# Designing a minibinder against a Rieske domain-containing protein

The starting design is a 94-residue minibinder directed at a Rieske domain-containing protein from unclassified Candidatus Rokubacteria.

Target sequence: MQDATRRDTWVRIGAVDRFEAGRITPVPLEWPTRAPDGPRTRLSVYVRRNADGSFVVFHGRCPDTGAPLAWDPRTERFFCPCRGSVFDREGRVLAGPAPRPLDRHRWKVEAGVLYAGRISGQEGPAFPLAV

Starting design: SDREELRRLVEELRELQERDPEEYERKFGGLEFPGGAELPFFDPEDLAMYVQFLLRRSPEAREILRRLRRAARQPGGDEEARRAMRRLRDLLMQ

Structure prediction before any mutation:
Amino acid sequence: MQDATRRDTWVRIGAVDRFEAGRITPVPLEWPTRAPDGPRTRLSVYVRRNADGSFVVFHGRCPDTGAPLAWDPRTERFFCPCRGSVFDREGRVLAGPAPRPLDRHRWKVEAGVLYAGRISGQEGPAFPLAV
Amino acid sequence: SDREELRRLVEELRELQERDPEEYERKFGGLEFPGGAELPFFDPEDLAMYVQFLLRRSPEAREILRRLRRAARQPGGDEEARRAMRRLRDLLMQ
């Protein structure tokens, strides 16, 4: 582990059987901050359960501005209200200024419960910084 | 300054969220967009980020900041909060 002084933090999403295959579900999560007694950060993720039982856990923030994303199940599009970026169900940019696809969290399943970890490939804190 | 006012907004919203999470959710949970899209919740930092973004683009953003802070401080300010959130949505969609 490159950072032996840091421990991975896993946040409970919920029982896997609450997620229907092929459906994208918004899940609000409370992430710990670096300060042990500090306020917790509420940050949503979007959970997709695949037909093979695996998951994709999309970060709930737009890679353009960090603004919270909306999901529209009718059009199967993510939308960022700040500058109008649009993403498909795989998180790929369809329109707008976003410079990359949606970020994804690490995930694991233990005893039938899905957990979210830090954003894949990211070093440092697993949580958004305060304003 | 605008930065200090945003920090005060975050503090006031965080205090409400800790003191009365159900009222916080009623006032500031979710922002509905046309077509049925919605954000799943606003934490205080998210809302401040939207207002900060708008301060650079829109002259109305200072009024939204003022209204959000007033709604956070007043018990039963749900109508004020909903009105401010609708204006936020409208400005974000421009």

None of these binders has been made or tested, and all structures and binding effects are computed predictions.

The binder's second strand lies along the target, with Ala37 against target Asp72, Leu39 against target Pro68, Leu69 and Ala70, and Pro40 against target Pro26 and Ser44. In the following loop, binder Phe41 rests on target Pro28 and Arg42.

On the binder's third helix, Asp46 forms a salt bridge with target Arg61, Met49 meets target Ala67, and Phe53 meets target Cys82. Binder Tyr50 lies against target Pro68 and Pro81 and hydrogen-bonds to the Pro68 backbone. Binder Phe33 and Met93 contact target Phe79, and binder Leu92 contacts target Pro81.

Each variant carries substitutions in the parent sequence, the best binder so far, and is compared with it.

## 1. Ala37 to Met, Leu39 to Glu and Ala48 to Phe

With these three substitutions, the binder is predicted to bind much less tightly. No reliable pose emerges. Glu39 would bring a charge to the largely nonpolar patch at target Pro68, Leu69 and Ala70, and Met37 would add bulk beside target Asp72. Binder Ala48 has no stable contact to lose. Any of the three could be responsible.

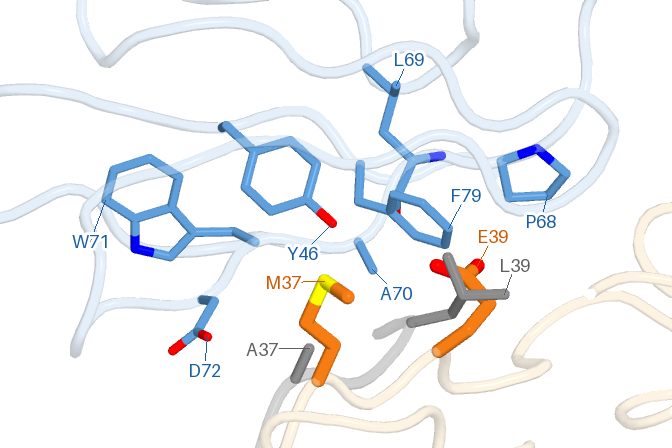
Leu39 to Glu and Ala37 to Met near target Pro68, Leu69, Ala70 and Asp72, with old side chains gray, new ones orange and target residues blue. Throughout, dashed lines are the polar contacts of just the one model drawn; the description keeps to bonds found in a majority of the models.

## 2. Glu45 to Asp and Phe53 to Tyr

Carrying this pair, the modelled complex appears far less stable than the parent's. Its arrangement is uncertain. Binder Glu45 makes no lasting contact, whereas Phe53 rests on target Cys82. The added hydroxyl may fit poorly there, or Asp45 may weaken the third helix.

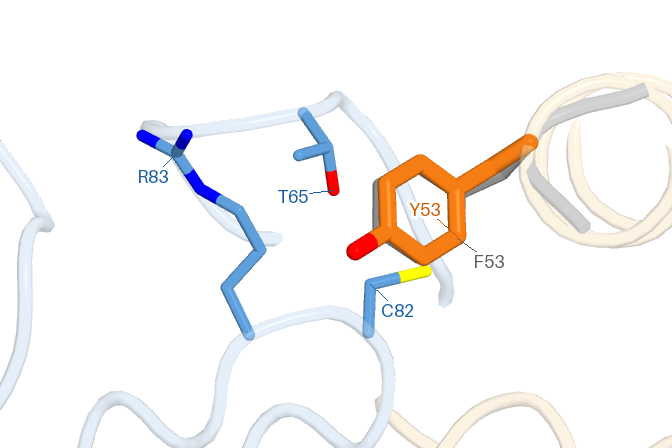
Phe53 to Tyr near target Thr65, Cys82 and Arg83, with the variant overlaid on the earlier pose.

## 3. Tyr24 to Glu and Phe41 to Tyr

Under these substitutions, predicted affinity drops sharply. The binder has no dependable placement. In the parent, Tyr24 only grazes target Arg42, while Phe41 lies against target Pro28 and Arg42. Losing one ring or adding a hydroxyl to the other could disturb this edge of the interface.

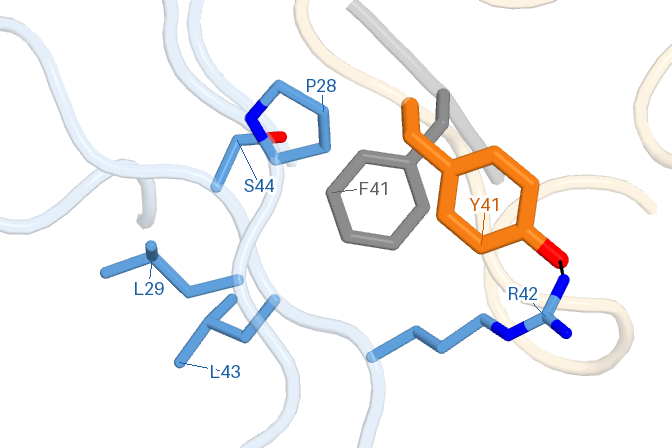
Phe41 to Tyr beside target Pro28, Arg42 and Ser44.

## 4. Met49 to Ala

The Met49 to Ala variant is expected to bind more loosely than the parent. Its pose is unresolved. Methionine reaches from the third helix to target Ala67, and a methyl group is probably too short to cover that surface.

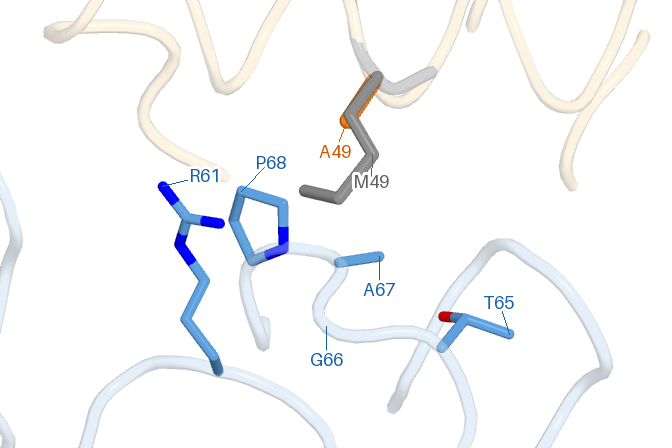
Met49 to Ala near target Gly66, Ala67 and Pro68, with the variant overlaid on the earlier pose.

## 5. Leu39 to Val

Per the prediction, Leu39 to Val probably enhances recognition of the target greatly. Valine keeps the contacts with target Pro68, Leu69 and Ala70, but the pose shifts and binder Gly35 gains a backbone hydrogen bond to target Arg74. Shorter and well suited to strands, valine may let this segment settle more snugly. This variant becomes the parent sequence.

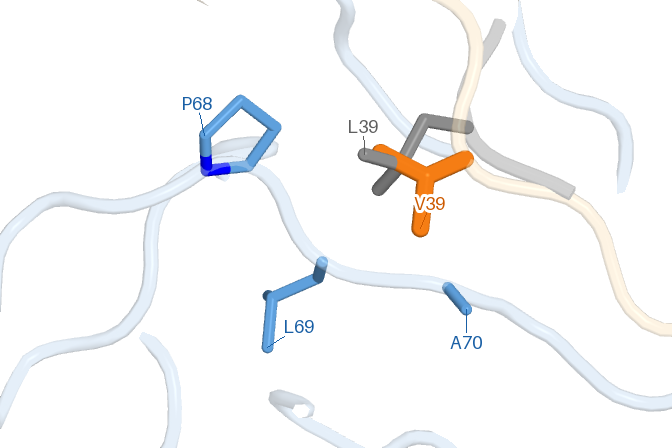
Leu39 to Val against target Pro68, Leu69 and Ala70.

## 6. Tyr50 to Met

With Tyr50 to Met, predicted affinity stays about level with the parent's. Tyrosine now contacts target Ala67, Pro68, Pro81 and Cys82 and hydrogen-bonds to the Pro68 backbone. Methionine keeps only the packing against the prolines, which suggests that this nonpolar contact matters more than the hydrogen bond. The parent retains Tyr50.

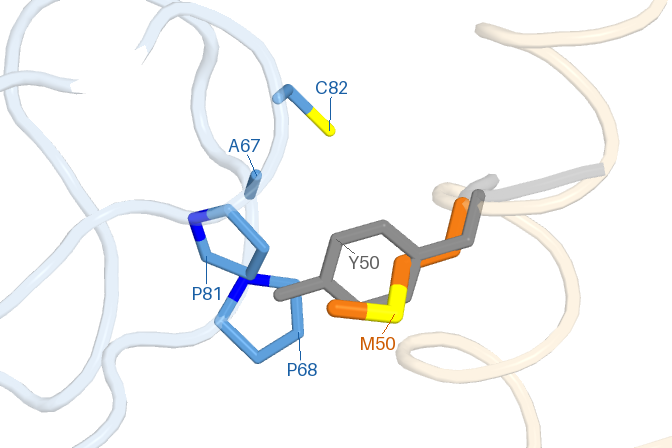
Tyr50 to Met among target Ala67, Pro68, Pro81 and Cys82.

## 7. Gly36 to Thr and Met49 to Lys

With both substitutions, the binder is predicted to hold the target far less tightly. No credible pose is found. Lys49 would put a charge where methionine covers target Gly66 and Ala67, near the positive target Arg61. Thr36 would restrict the backbone where glycine brushes target Arg74. Either could be costly.

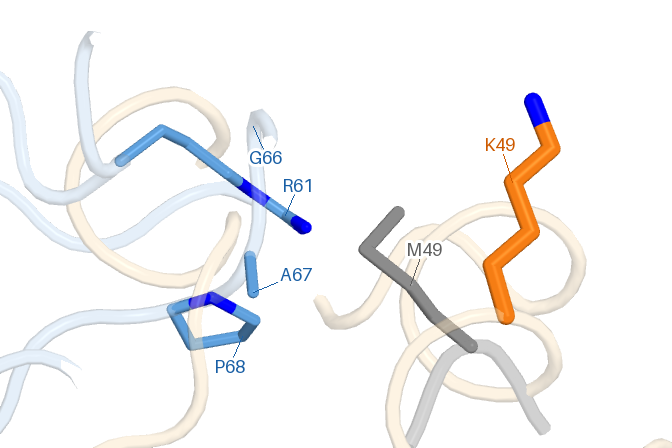
Met49 to Lys near target Arg61, Gly66 and Ala67, with the variant overlaid on the earlier pose.

## 8. Glu38 to Gln, Val39 to Gln and Asp43 to Ala

Carrying these substitutions, the computed complex appears less stable than the parent's. Gln38 forms a backbone-to-backbone hydrogen bond with target Trp71, which Glu38 only skims. Gln39 hydrogen-bonds to the target Pro68 backbone but, of valine's packing partners, keeps only Ala70. Ala43 largely loses the aspartate's contact with target Arg42. The new hydrogen bonds may not repay the lost packing and charge complementarity.

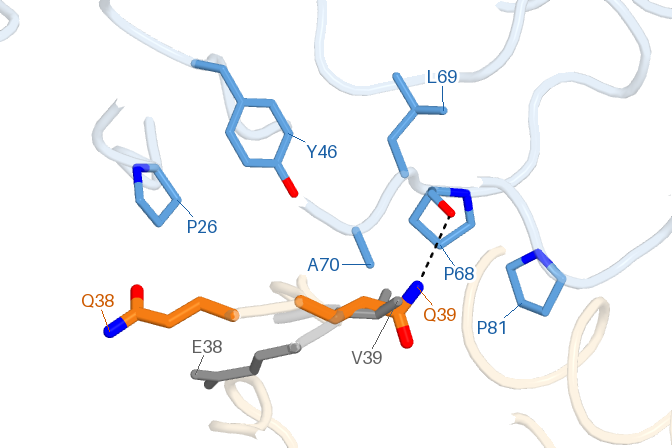
Val39 to Gln and Glu38 to Gln near target Tyr46, Pro68, Leu69 and Ala70.

## 9. Glu38 to Asp

Under Glu38 to Asp, modelled affinity falls steeply. Both residues only graze target Leu69, Ala70 and Trp71, and just a faint contact with target Tyr46 disappears. The contacts do not explain so large a loss, though aspartate's poor suitability for strands may contribute.

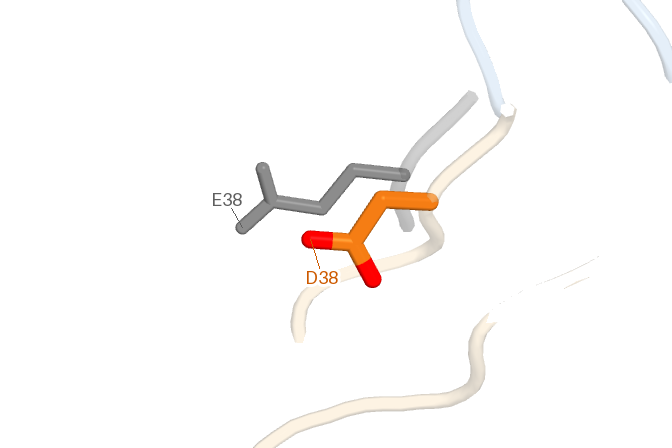
Glu38 to Asp, with no target residue close enough to be drawn.

## 10. Tyr50 to Met and Phe53 to Gln

This double variant is likely a much looser binder than the parent, according to the prediction. Gln53 still meets target Cys82, but the pose shifts and Met50 has no stable contact. Binder Gly35 loses its bond to target Arg74, while binder Met93 gains contact with target Phe79. Since Met50 alone is tolerated, the loss probably comes from Gln53 or from removing both rings together.

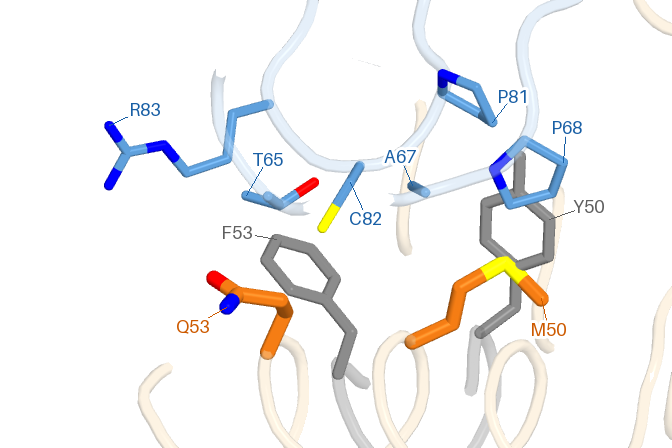
Tyr50 to Met and Phe53 to Gln near target Pro68, Pro81 and Cys82.

## 11. Phe42 to Thr

In the model, Phe42 to Thr probably impairs recognition of the target. This loop phenylalanine lies against target Pro28 and Ser44 and makes a backbone hydrogen bond to target Arg42. Threonine keeps only the Pro28 contact, suggesting that a larger side chain is needed to span this surface.

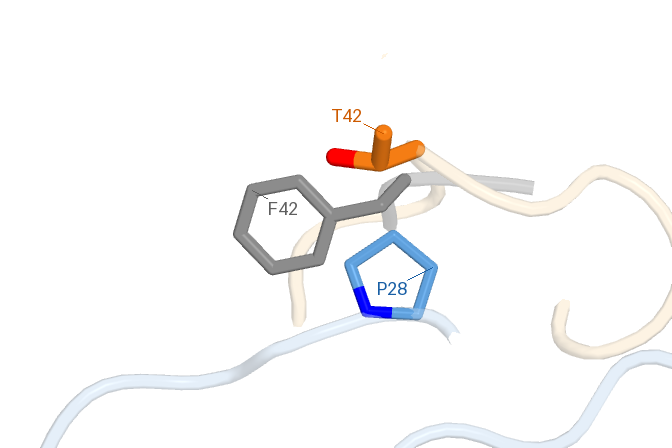
Phe42 to Thr beside target Pro28, with the old binder overlaid on the new pose.

## 12. Tyr50 to Ala

Tyr50 to Ala leaves predicted affinity greatly diminished. The pose is no longer well defined. Unlike methionine, alanine probably cannot fill the space between target Pro68 and Pro81.

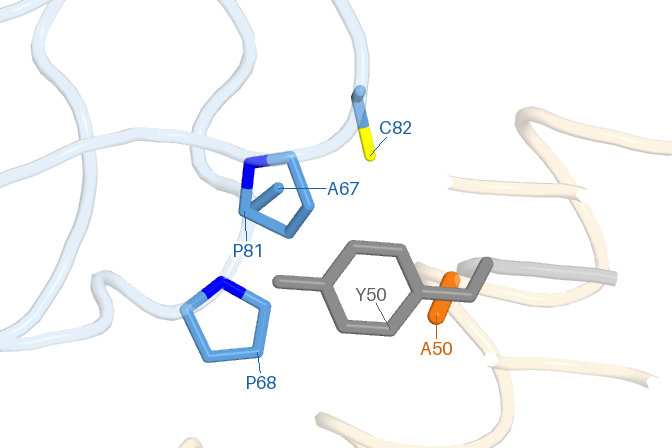
Tyr50 to Ala near target Ala67, Pro68, Pro81 and Cys82.

## 13. Gly35 to Met, Ala37 to Val and Asp43 to Glu

With these three substitutions, the binder is expected to bind much more weakly. Met35 rests against target Arg74 but loses glycine's backbone hydrogen bond to it. Val37 only skims target Trp71 and Asp72, whereas alanine sits against Asp72 and Phe79. Glu43 makes just faint contact with target Thr41 and Arg42. All three larger residues may spoil a close fit, but their effects cannot be separated.

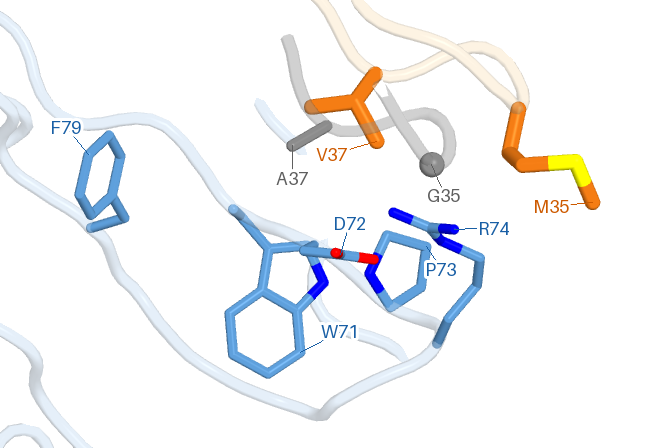
Ala37 to Val and Gly35 to Met near target Trp71, Asp72, Arg74 and Phe79.

## 14. Asp46 to Leu and Tyr50 to Trp

Carrying this pair, the predicted complex appears less stable than the parent's. The binder adopts a different pose, with Leu46 against target Ala70 and the salt bridge to target Arg61 gone. Trp50 keeps both target prolines and the Pro68 backbone hydrogen bond, but loses target Ala67 and Cys82. The missing charge pair or the bigger ring could be the cause.

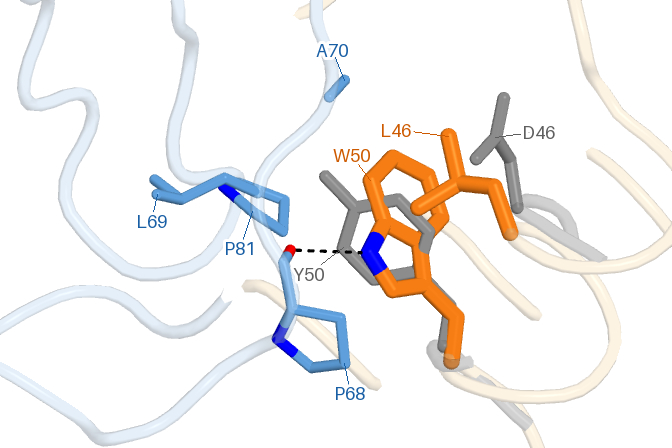
Tyr50 to Trp and Asp46 to Leu near target Pro68, Ala70 and Pro81, with the old binder overlaid on the new pose.

## 15. Tyr50 to Gln

Under Tyr50 to Gln, computed affinity moves far downward. No convincing pose remains. Glutamine is close in size to the tolerated methionine, so its polar amide is probably what fits poorly between target Pro68 and Pro81.

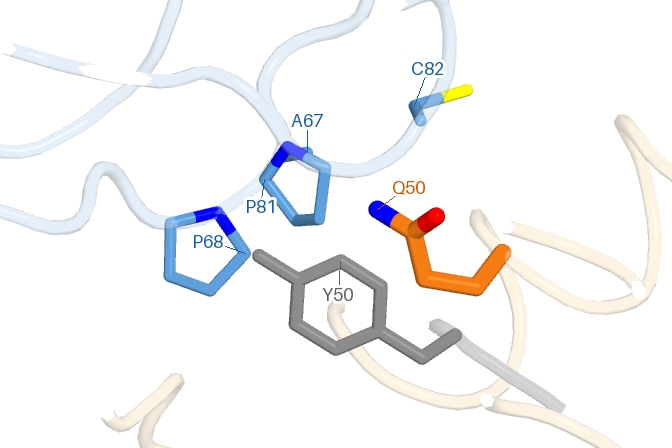
Tyr50 to Gln among target Ala67, Pro68, Pro81 and Cys82.

## 16. Leu31 to Met, Phe42 to Tyr and Phe53 to His

This triple variant is predicted to be a tighter binder than the parent. Tyr42 keeps target Pro28, adds Pro26 and Val27, and hydrogen-bonds to the Pro26 backbone, while giving up the target Ser44 and Arg42 interactions. His53 keeps target Cys82 and adds Thr65. Binder position 31 has no stable contact before or after. Rings with polar groups plausibly suit both sites, though no substitution is isolated. All three enter the parent sequence.

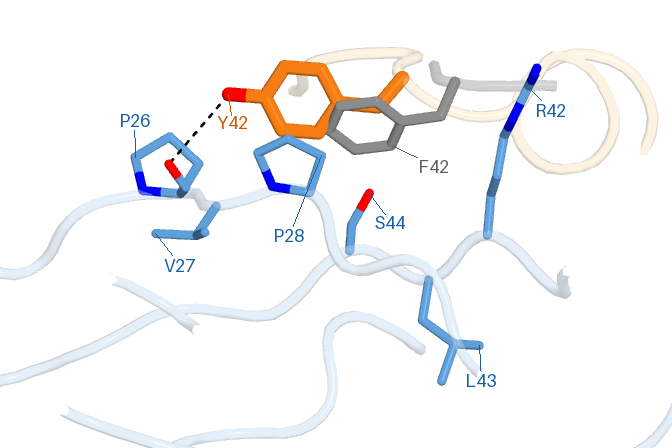
Phe42 to Tyr beside target Pro26, Val27, Pro28 and Ser44.

## 17. Gly30 to Arg and Arg67 to Glu

Per the prediction, this pair probably enhances recognition of the target. Neither binder position, on the first strand and fourth helix respectively, makes lasting target contact before or after. Elsewhere, binder Tyr42 gains target Ser44 and binder Ala37 loses target Phe79. The contacts offer no clear explanation, and the effect may act through the binder's own fold. Both substitutions are kept.

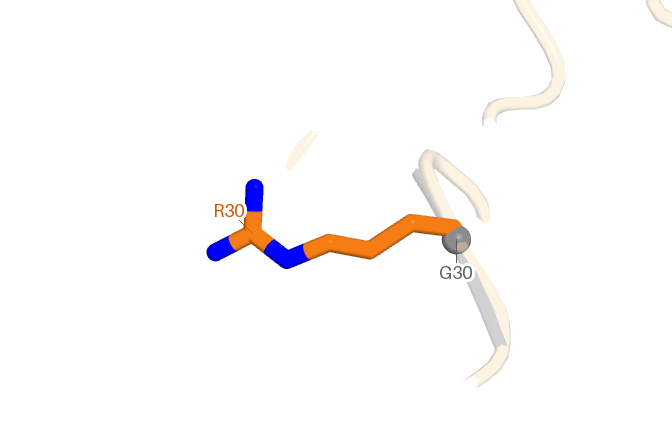
Gly30 to Arg, with no target residue close enough to be drawn.

## The best design and what the target wants

Variant 17 is the best overall, with a confidently modelled interface and predicted binding far stronger than the starting design's. It carries Gly30 to Arg, Leu31 to Met, Leu39 to Val, Phe42 to Tyr, Phe53 to His and Arg67 to Glu.

Final design: SDREELRRLVEELRELQERDPEEYERKFGRMEFPGGAEVPFYDPEDLAMYVQHLLRRSPEAREILRELRRAARQPGGDEEARRAMRRLRDLLMQ

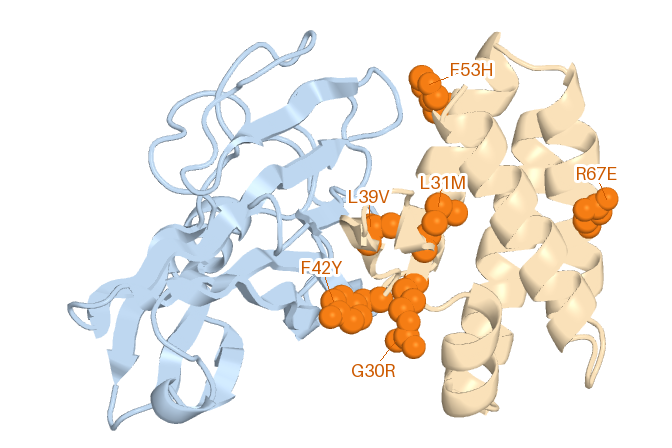
The whole final complex, with the target pale blue, the binder pale orange and side chains that differ from the start as orange spheres.

The predictions favor a compact binder strand along target residues 68 to 72. Val39 gives the clearest gain, and Glu38 pairs its backbone with target Trp71 in the final complex. Binder position 42 favors an aromatic ring over target Pro28, with tyrosine also bonding to the Pro26 backbone.

On the third helix, the predictions favor methionine at 49 over target Gly66 and Ala67, and a large hydrophobic side chain, tyrosine or methionine, at 50 between target Pro68 and Pro81. The best design also pairs Asp46 with target Arg61, sets Asp43 against target Arg42, and hydrogen-bonds His53 to the target Cys82 backbone. Binder Phe33, Leu92 and Met93 cover target Phe79 and Pro81, though they are never varied.

The predictions argue against Asp38, Thr42, Ala49, Ala50 and Gln50 in the binder. With less certainty, because these changes come only in combinations, they also disfavor bulk at positions 35 to 37, polar residues at 39, Tyr41, Lys49, Tyr53 or Gln53, and removal of the acids at 43 and 46.